Mutating a nanobody against a Bacillaceae WYL domain-containing protein

The surface this nanobody covers on its target, a WYL domain-containing protein from Bacillaceae, is a patch of strands and short helices. It presents leucine, isoleucine, valine and alanine side chains, with charged and polar residues alongside.

Target sequence: MNKLLLQSINQQKRLYIIYLSNTNQITKRMIRVIRINEDRVLAYCYFKQKFRIFKLENILAVEPVREHFGA

Starting nanobody: EVQLQASGGGFVQPGGSLRLSCAASGYTVRSYTNGWFRQAPGKEREFVSAIGPGSDGDTYYADSVKGRFTISRDNSKNTVYLQMNSLRAEDTATYYCAPSLRAILAAGSNLSSYWGQGTQVTVSS

Computed backbone of the complex, before any changes:
């Protein structure tokens, strides 16, 4: 299990992902990972304010969210 | 372990062209989505382009580079390319290549280690 993913699962750390959607659009999403299996990620999506399933092969990049003052 | 080496950067005038290469090891580039990303000083890393798995993989581009950049790969060399035409000053950045998260996890690699050093592209008159 990757360190960033494990920290998101166990410590509720937020991540940015670059995601290729079903409509072939590239989007940046802020998520908190709940669970990962061999081909999918269950996560809370902060942008949509709901739980989503993301295809693992469509996650093109993962980075930690930097601490800063939010809106 | 996944390792990627981006190369082919350089200094070029506006309107010029460069071709970047990304030699990969630790995974098979044909089997996964591969992408190009860039980061200018003081900015966050941003998506540039991606190519999907398979011999006929779909290609994807950020709006800022559509029509100017072309992603491709050579499976016999396990290498991904980015042809950059009509370069502009705003394309100045360090360019990185990376596979999808699926490839990283399948290979057991740490996410931070797969970015490599990148290759510098500088567009200036």
């Amino acid at each position: 299990m990757n360190k960033l993913l494990l920290q998101s699962i166990n410590q509720q750390k937020r991540l940015y992902i670059i995601y290729l959607s079903n409509t072939n659009q590239i989007t940046k999403r802020m998520i908190r990972v709940i669970r990962i299996n061999e081909d999918r990620v269950l996560a809370y999506c902060y942008f949509k304010q709901k739980f989503r399933i993301f295809k693992l092969e469509n996650i093109l990049a993962v980075e930690p969210v930097r601490e800063h003052f939010g809106a | 372990e996944v390792q990627l080496q981006a190369s082919g950067g350089g200094f070029v005038q506006p309107g010029g062209s460069l071709r970047l290469s990304c030699a990969a090891s630790g995974y098979t580039v044909r089997s996964y989505t591969n992408g190009w990303f860039r980061q200018a000083p003081g900015k966050e890393r941003e998506f540039v382009s991606a190519i999907g798995p398979g011999s006929d993989g779909d290609t994807y581009y950020a709006d800022s580079v559509k029509g100017r950049f072309t992603i491709s790969r050579d499976n016999s060399k396990n290498t991904v390319y980015l042809q950059m035409n009509s370069l502009r000053a705003e394309d100045t950045a360090t360019y990185y290549c990376a596979p999808s998260l699926r490839a990283i996890l399948a290979a057991g690699s740490n996410l931070s280690s797969y970015w490599g050093q990148g290759t510098q592209v500088t567009v200036s008159s």

All structures and effects on binding here are computed, and none has been tested at the bench. Numbering is sequential along each chain, with no antibody scheme applied.

At the start, the binder's framework residues Phe37, Phe47, Tyr60 and Trp115 lie across the target's strands, while its Glu44 and Arg45 form salt bridges with target Lys28 and Glu63. CDR3 reaches the helices around target Leu5 and Leu56. Every mutation below is in the binder, and each mutant is built from and compared with the best design so far.

1. Given Leu101→Val and Asn110→Val, the mutant is expected to fall short of the starting design in binding. In CDR3, Leu101 nestles against target Leu5, Leu56, Ile59 and Val62 and makes a backbone hydrogen bond with Ile59, whereas Asn110 only grazes target Asn2. The mutant cannot be placed reliably on the target. A shorter, β-branched valine may fill Leu101's site poorly, though either mutation could be responsible.

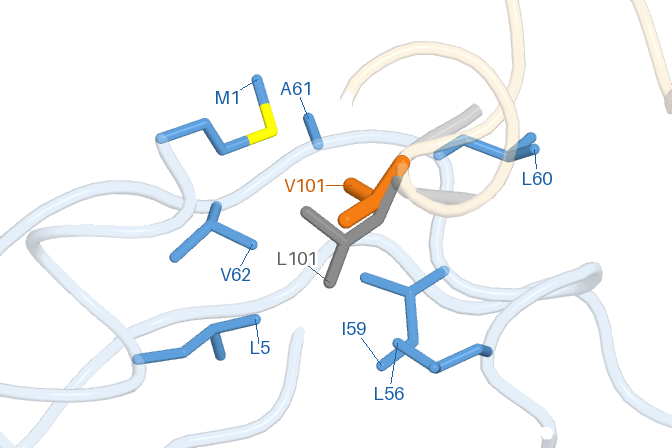
Leu101→Val, with the old side chain in gray, the new one in orange, and target residues including Leu5, Leu56 and Ile59 in blue. Dashes in these pictures mark polar contacts in a single prediction; a bond that most other predictions lack is treated as absent in the text.

2. For Leu101→Phe, Ser109→Val, Leu111→Phe and Tyr114→Asp, predicted binding is much lower. Leu111 had rested on target Asn2, Leu4 and Val62, while Ser109 and Tyr114 had made only glancing contact. No dependable binding arrangement emerges. Swapping both packed CDR3 leucines for rigid rings may spoil the fit.

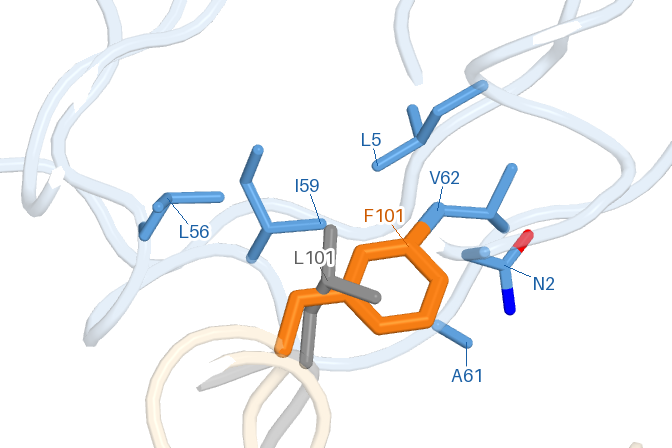
Leu101→Phe among target Leu5, Leu56, Ile59 and Val62.

3. There is reason to expect that Arg102→Trp with Ser109→Met makes binding far weaker. Arg102 of CDR3 had lain against target Asp39, Leu56 and Glu57, forming a salt bridge with Glu57. Bulky, uncharged tryptophan plausibly suits this acidic spot badly, but the mutant's placement is too uncertain to confirm that.

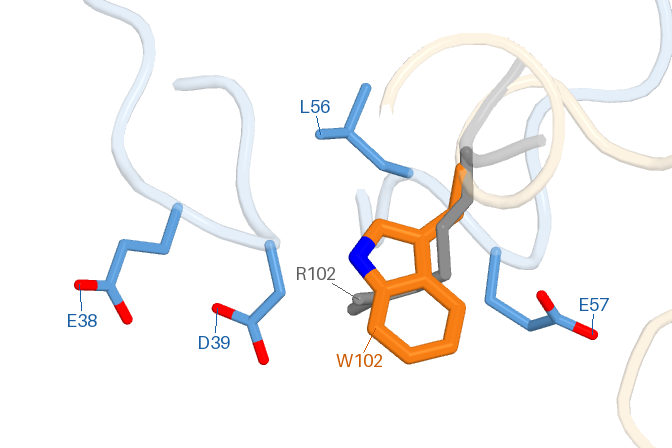
Arg102→Trp beside target Asp39, Leu56 and Glu57.

4. Applied to the starting design, Thr33→Lys with Ser112→Glu is predicted to favor binding. In CDR1, Thr33 touched target Leu60, and lysine reaches target Leu20 as well, presumably because its long hydrocarbon stem can pack like a nonpolar side chain. Position 112 in CDR3 has no lasting contact before or after. Binder Arg102 also trades packing on target Asp39 for a salt bridge with it. Both mutations carry forward.

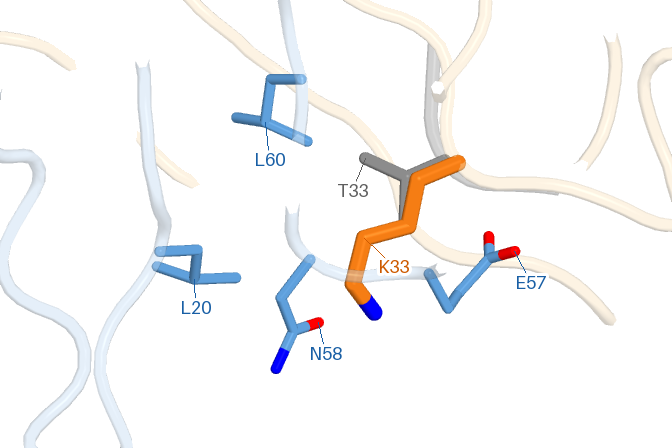
Thr33→Lys near target Leu20, Asn58 and Leu60.

5. The combination of Ser31→Arg, Arg102→Asn, Ser109→Thr and Ser113→Asn is likely an improvement in predicted binding. Asn102 gives up the salt bridge to target Asp39, keeps the packing on target Leu56 and Glu57, and gains a backbone hydrogen bond with Leu56. Thr109 retains serine's backbone bond to target Asn2, and positions 31 and 113 stay off the interface. Closer backbone pairing may explain the gain, although no mutation is isolated. All four are kept.

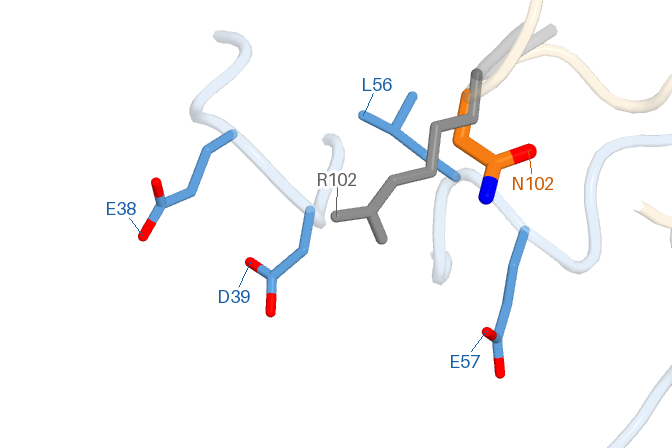
Arg102→Asn beside target Asp39, Leu56 and Glu57.

6. The model says Ser100→Phe with Leu101→Trp greatly weakens the interface. Ser100 had sat against target Glu57, and Leu101 against target Leu56, Ile59 and Val62. There is no trustworthy structure of the mutant complex, but adjacent large aromatics could crowd the stretch where CDR3 meets the target's backbone.

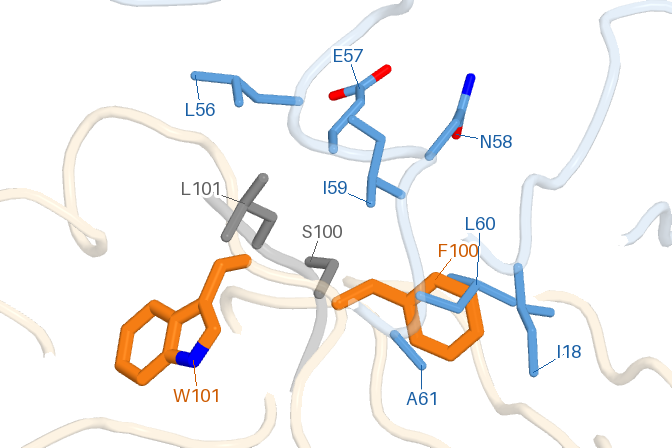
Leu101→Trp and Ser100→Phe, laid onto the earlier design's pose, near target Leu56, Glu57 and Ile59.

7. Given Ala98→Trp and Leu101→Tyr, the mutant is expected to fall far short of the best design so far. Ala98 in CDR3 hardly reached target Leu60, whereas tryptophan covers target Leu20 and Leu60. Tyr101 hydrogen-bonds to target Asn2 but leaves target Leu56. The binder shifts, and its Lys33 loses its packing on the leucines that Trp98 now covers, so the new contacts seem to displace more useful ones.

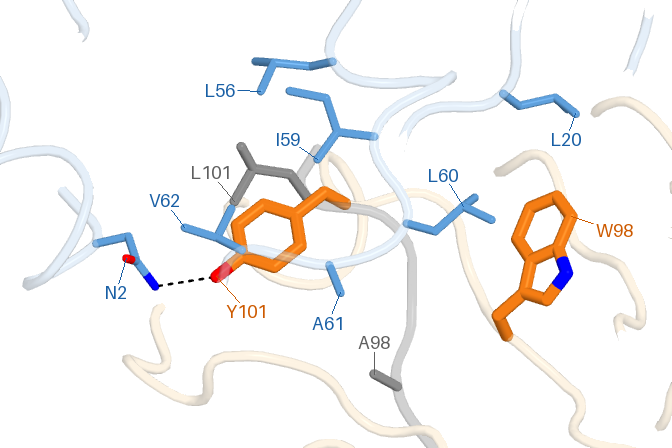
Leu101→Tyr and Ala98→Trp with target Asn2, Leu20, Ile59 and Leu60.

8. For Lys33→Ser and Asn102→Ser, computed binding is much lower. Lys33 had spanned target Leu20 and Leu60 and hydrogen-bonded to target Asn58, while serine just bonds to the backbone of target Glu57. Ser102 still touches target Leu56 but loses the backbone bond there and the packing on Glu57. New contacts from binder Ala50 and Tyr60 apparently cannot compensate.

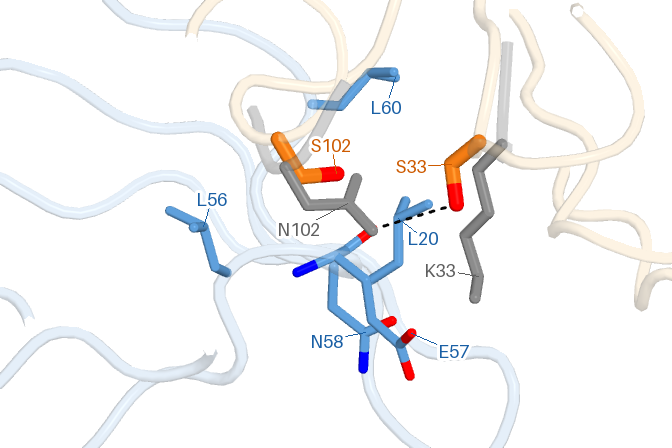
Lys33→Ser and Asn102→Ser near target Leu20, Leu56, Glu57 and Leu60.

9. There is reason to expect that Asn102→Asp with Leu105→Ile leaves binding about the same. Aspartate preserves asparagine's backbone bond and packing, although it brings a negative charge close to target Glu57. At position 105 in CDR3, isoleucine holds on to target Leu56 but lets go of target Leu5. Similar size may make both swaps tolerable. Neither is kept.

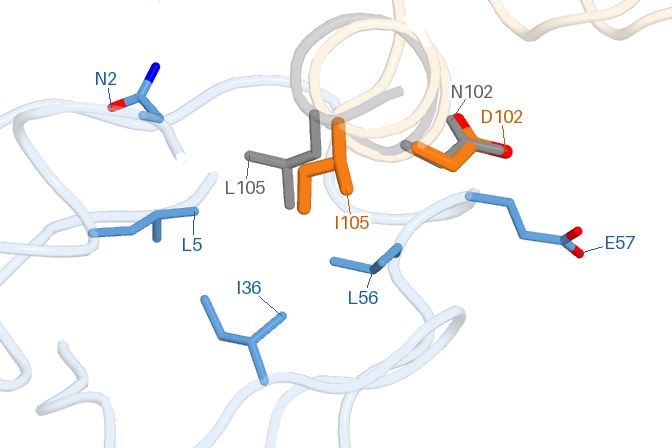
Asn102→Asp and Leu105→Ile near target Leu5, Leu56 and Glu57.

10. Applied to the best design so far, Pro53→Ala in CDR2 with Ile104→Leu in CDR3 is predicted to favor binding. Neither position has a persistent target contact before or after, so the effect is presumably indirect, perhaps through loop shape. Binder Leu105 now reaches target Asn2, binder Glu112 meets target Leu4, and binder Tyr114 hydrogen-bonds to the backbone of target Val62. The binder's Arg45 and Leu101 lose some packing. Both mutations carry forward.

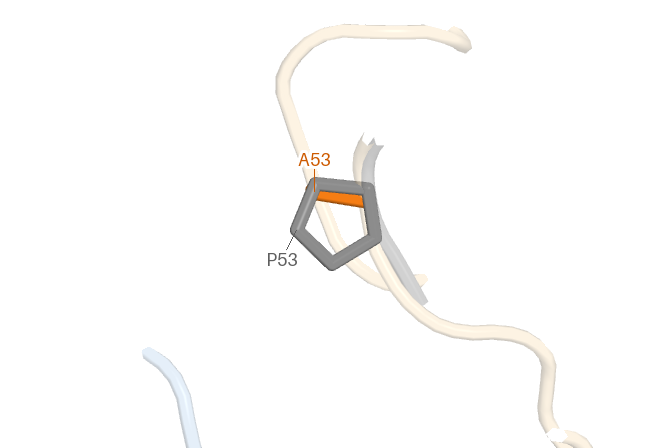
Pro53→Ala, with no target residue close enough to be drawn.

11. Pro99→Arg with Leu105→Gln is likely a major setback for predicted binding. Pro99 in CDR3 only brushed target Leu60, but Leu105 packed against target Asn2, Leu5 and Leu56. The mutant finds no convincing position on the target. A polar amide among those leucines could be costly, as could losing proline's restraint on the loop.

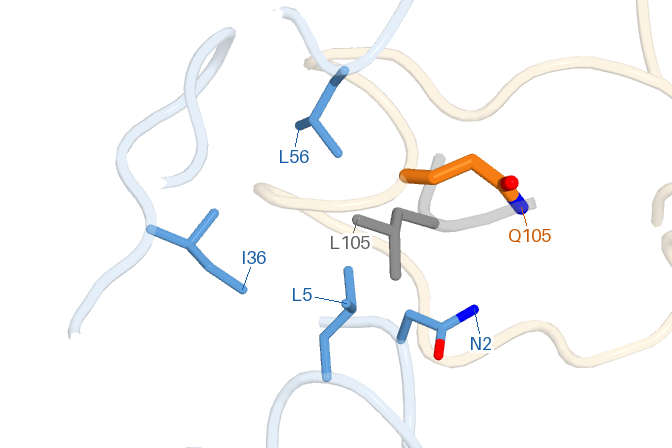
Leu105→Gln among target Asn2, Leu5, Ile36 and Leu56.

12. The model says Leu105→Thr with Leu111→Lys sharply weakens the interface. Thr105 merely skims target Asn2 and Leu56. Leu111 had been tucked against target Asn2, Leu4, Leu5 and Val62, and lysine makes no stable contact there. Binder Thr109 also loses its bond to target Asn2. This mostly nonpolar patch probably offers too little to repay stripping water from polar or charged groups.

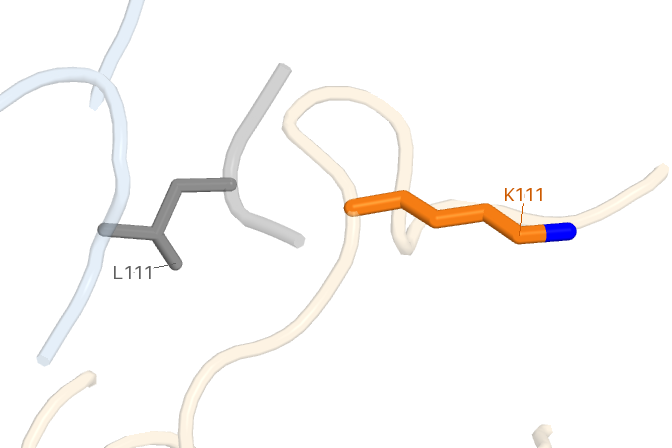
Leu111→Lys, with the old binder laid onto the new pose and no target residue near enough to show.

13. Given Glu112→Asp and Tyr114→Phe, the mutant is expected to bind less well than the best design so far. Glu112 leaned on target Leu4, which the shorter aspartate scarcely reaches. Phe114 loses both tyrosine's packing on target Val62 and its hydrogen bond to that residue's backbone. Even conservative swaps seem to matter when they remove reach or a hydroxyl.

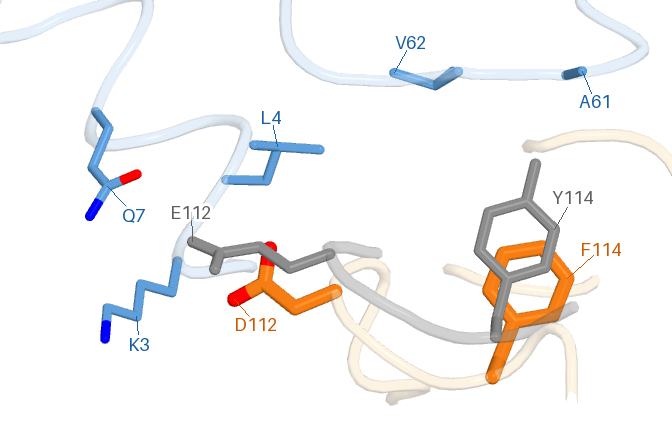
Glu112→Asp and Tyr114→Phe near target Lys3, Leu4 and Val62.

14. For Leu101→Phe and Leu105→Val, predicted binding is far lower. Phe101 keeps leucine's contacts and adds target Asn2, Leu5 and Val62, but Val105 nearly leaves the surface. Further along CDR3, Thr109, Leu111 and Glu112 lose their holds on target Asn2, Leu5 and Leu4, respectively. The ring may push the loop outward, or valine may be too short to anchor it.

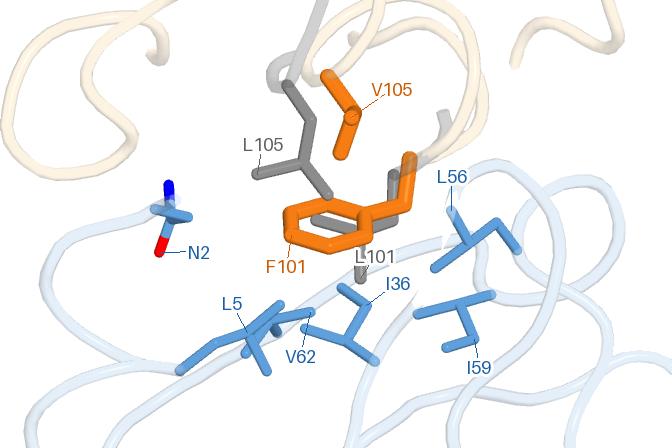
Leu101→Phe and Leu105→Val among target Asn2, Leu5, Leu56 and Ile59.

15. There is reason to expect that Ser100→Asp with Leu111→Met makes binding much weaker. The mutant's contacts cannot be read with confidence. Aspartate would put a like charge beside target Glu57, where Ser100 had rested, and flexible methionine may fit less snugly than leucine against target Leu4, Leu5 and Val62.

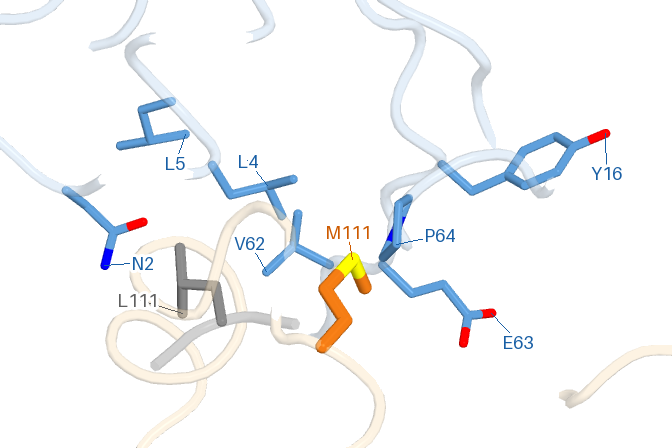
Leu111→Met, laid onto the earlier design's pose, near target Leu4, Leu5 and Val62.

16. Applied to the best design so far, Pro99→Phe with Thr109→Pro is predicted to disfavor binding strongly. Phe99 only grazes target Leu60, as proline did. Pro109 loses threonine's backbone bond to target Asn2, and binder Phe47, Glu112 and Tyr114 all lose packing. Proline has no backbone NH and restricts chain geometry, so removing one and adding another may reshape CDR3.

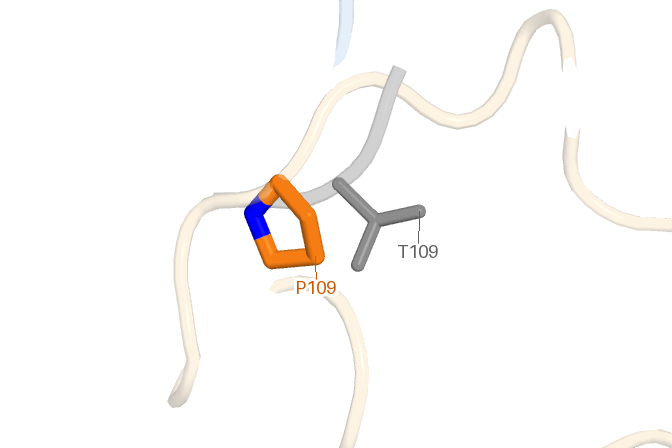
Thr109→Pro, with no target residue within drawing range.

17. The set of Lys33→Thr, Asp58→Thr, Ala103→Leu and Thr109→Ser is likely a large setback for predicted binding. Thr33 keeps target Leu60 but loses the packing on target Leu20 and the hydrogen bond to target Asn58. Ser109 preserves its backbone bond, and binder positions 58 and 103 stay out of regular contact. That points to the loss of lysine, though indirect effects of the others remain possible.

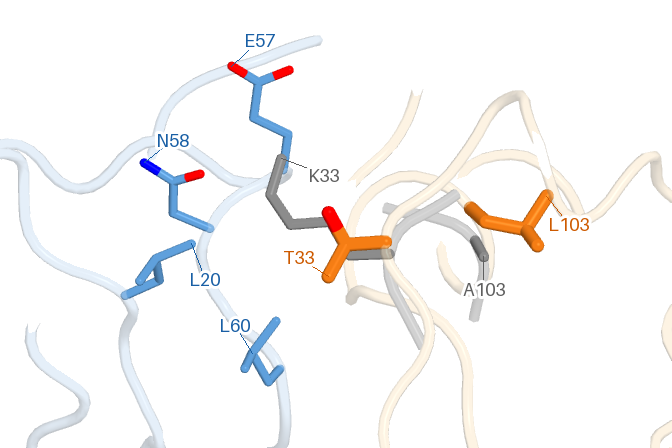
Lys33→Thr and Ala103→Leu, with target Leu20, Asn58 and Leu60.

18. The model says Leu101→Val with Leu105→Asp severely weakens the interface. Val101 still packs against the target and keeps its backbone bond with target Ile59. Asp105 abandons target Leu5 and Leu56 for target Met1 and the backbone of Asn2, and binder Asn102 and Thr109 lose their backbone bonds. A carboxylate avoiding a nonpolar site is a plausible cause, though valine may contribute.

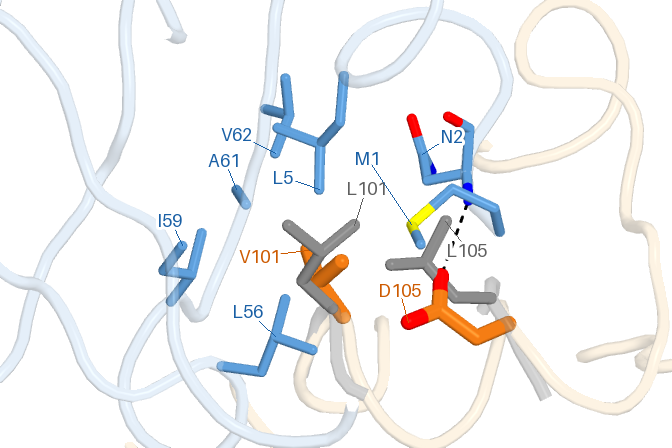
Leu101→Val and Leu105→Asp near target Met1, Asn2, Leu5 and Leu56.

The best design overall is mutant 10, which is predicted to bind far better than the start and has a confidently modelled interface. It carries Ser31→Arg, Thr33→Lys, Pro53→Ala, Arg102→Asn, Ile104→Leu, Ser109→Thr, Ser112→Glu and Ser113→Asn.

Final nanobody: EVQLQASGGGFVQPGGSLRLSCAASGYTVRRYKNGWFRQAPGKEREFVSAIGAGSDGDTYYADSVKGRFTISRDNSKNTVYLQMNSLRAEDTATYYCAPSLNALLAAGTNLENYWGQGTQVTVSS

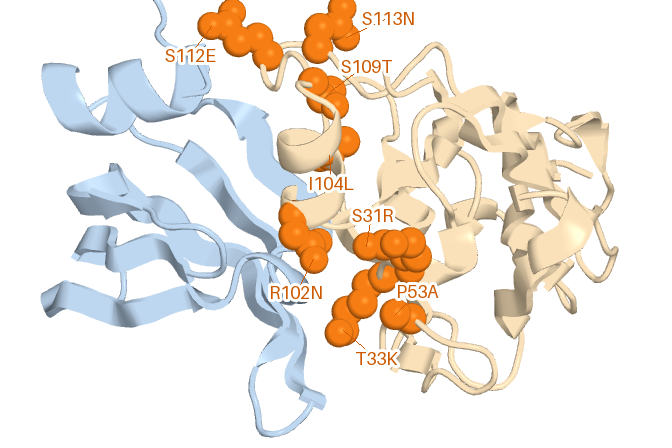
The whole final complex, with the target pale blue, the binder pale orange and side chains that differ from the start as orange spheres.

For this target, the predictions favor leucines at binder positions 101, 105 and 111, covering target Leu4, Leu5, Leu56, Ile59 and Val62, with isoleucine apparently tolerated at 105. They also favor a CDR3 that hydrogen-bonds through its backbone: position 101 to target Ile59, asparagine or aspartate at 102 to target Leu56, and threonine or serine at 109 to target Asn2.

Around that core, the favored binder has a long lysine at 33 reaching target Leu20, Asn58 and Leu60, a small serine at 100, glutamate at 112 against target Leu4, and tyrosine at 114 against target Val62. The framework aromatics and salt bridges remain in the modelled interface, though no mutation tests them.

The predictions argue against aromatics or valine at 101, short or polar side chains at 105, replacing Leu111, bulk at 98 or 100, negative charge at 100, and adding or removing CDR3 prolines. Because the mutations come in groups, each of these preferences is an inference, but together they favor a closely fitting aliphatic loop with its backbone bonds intact.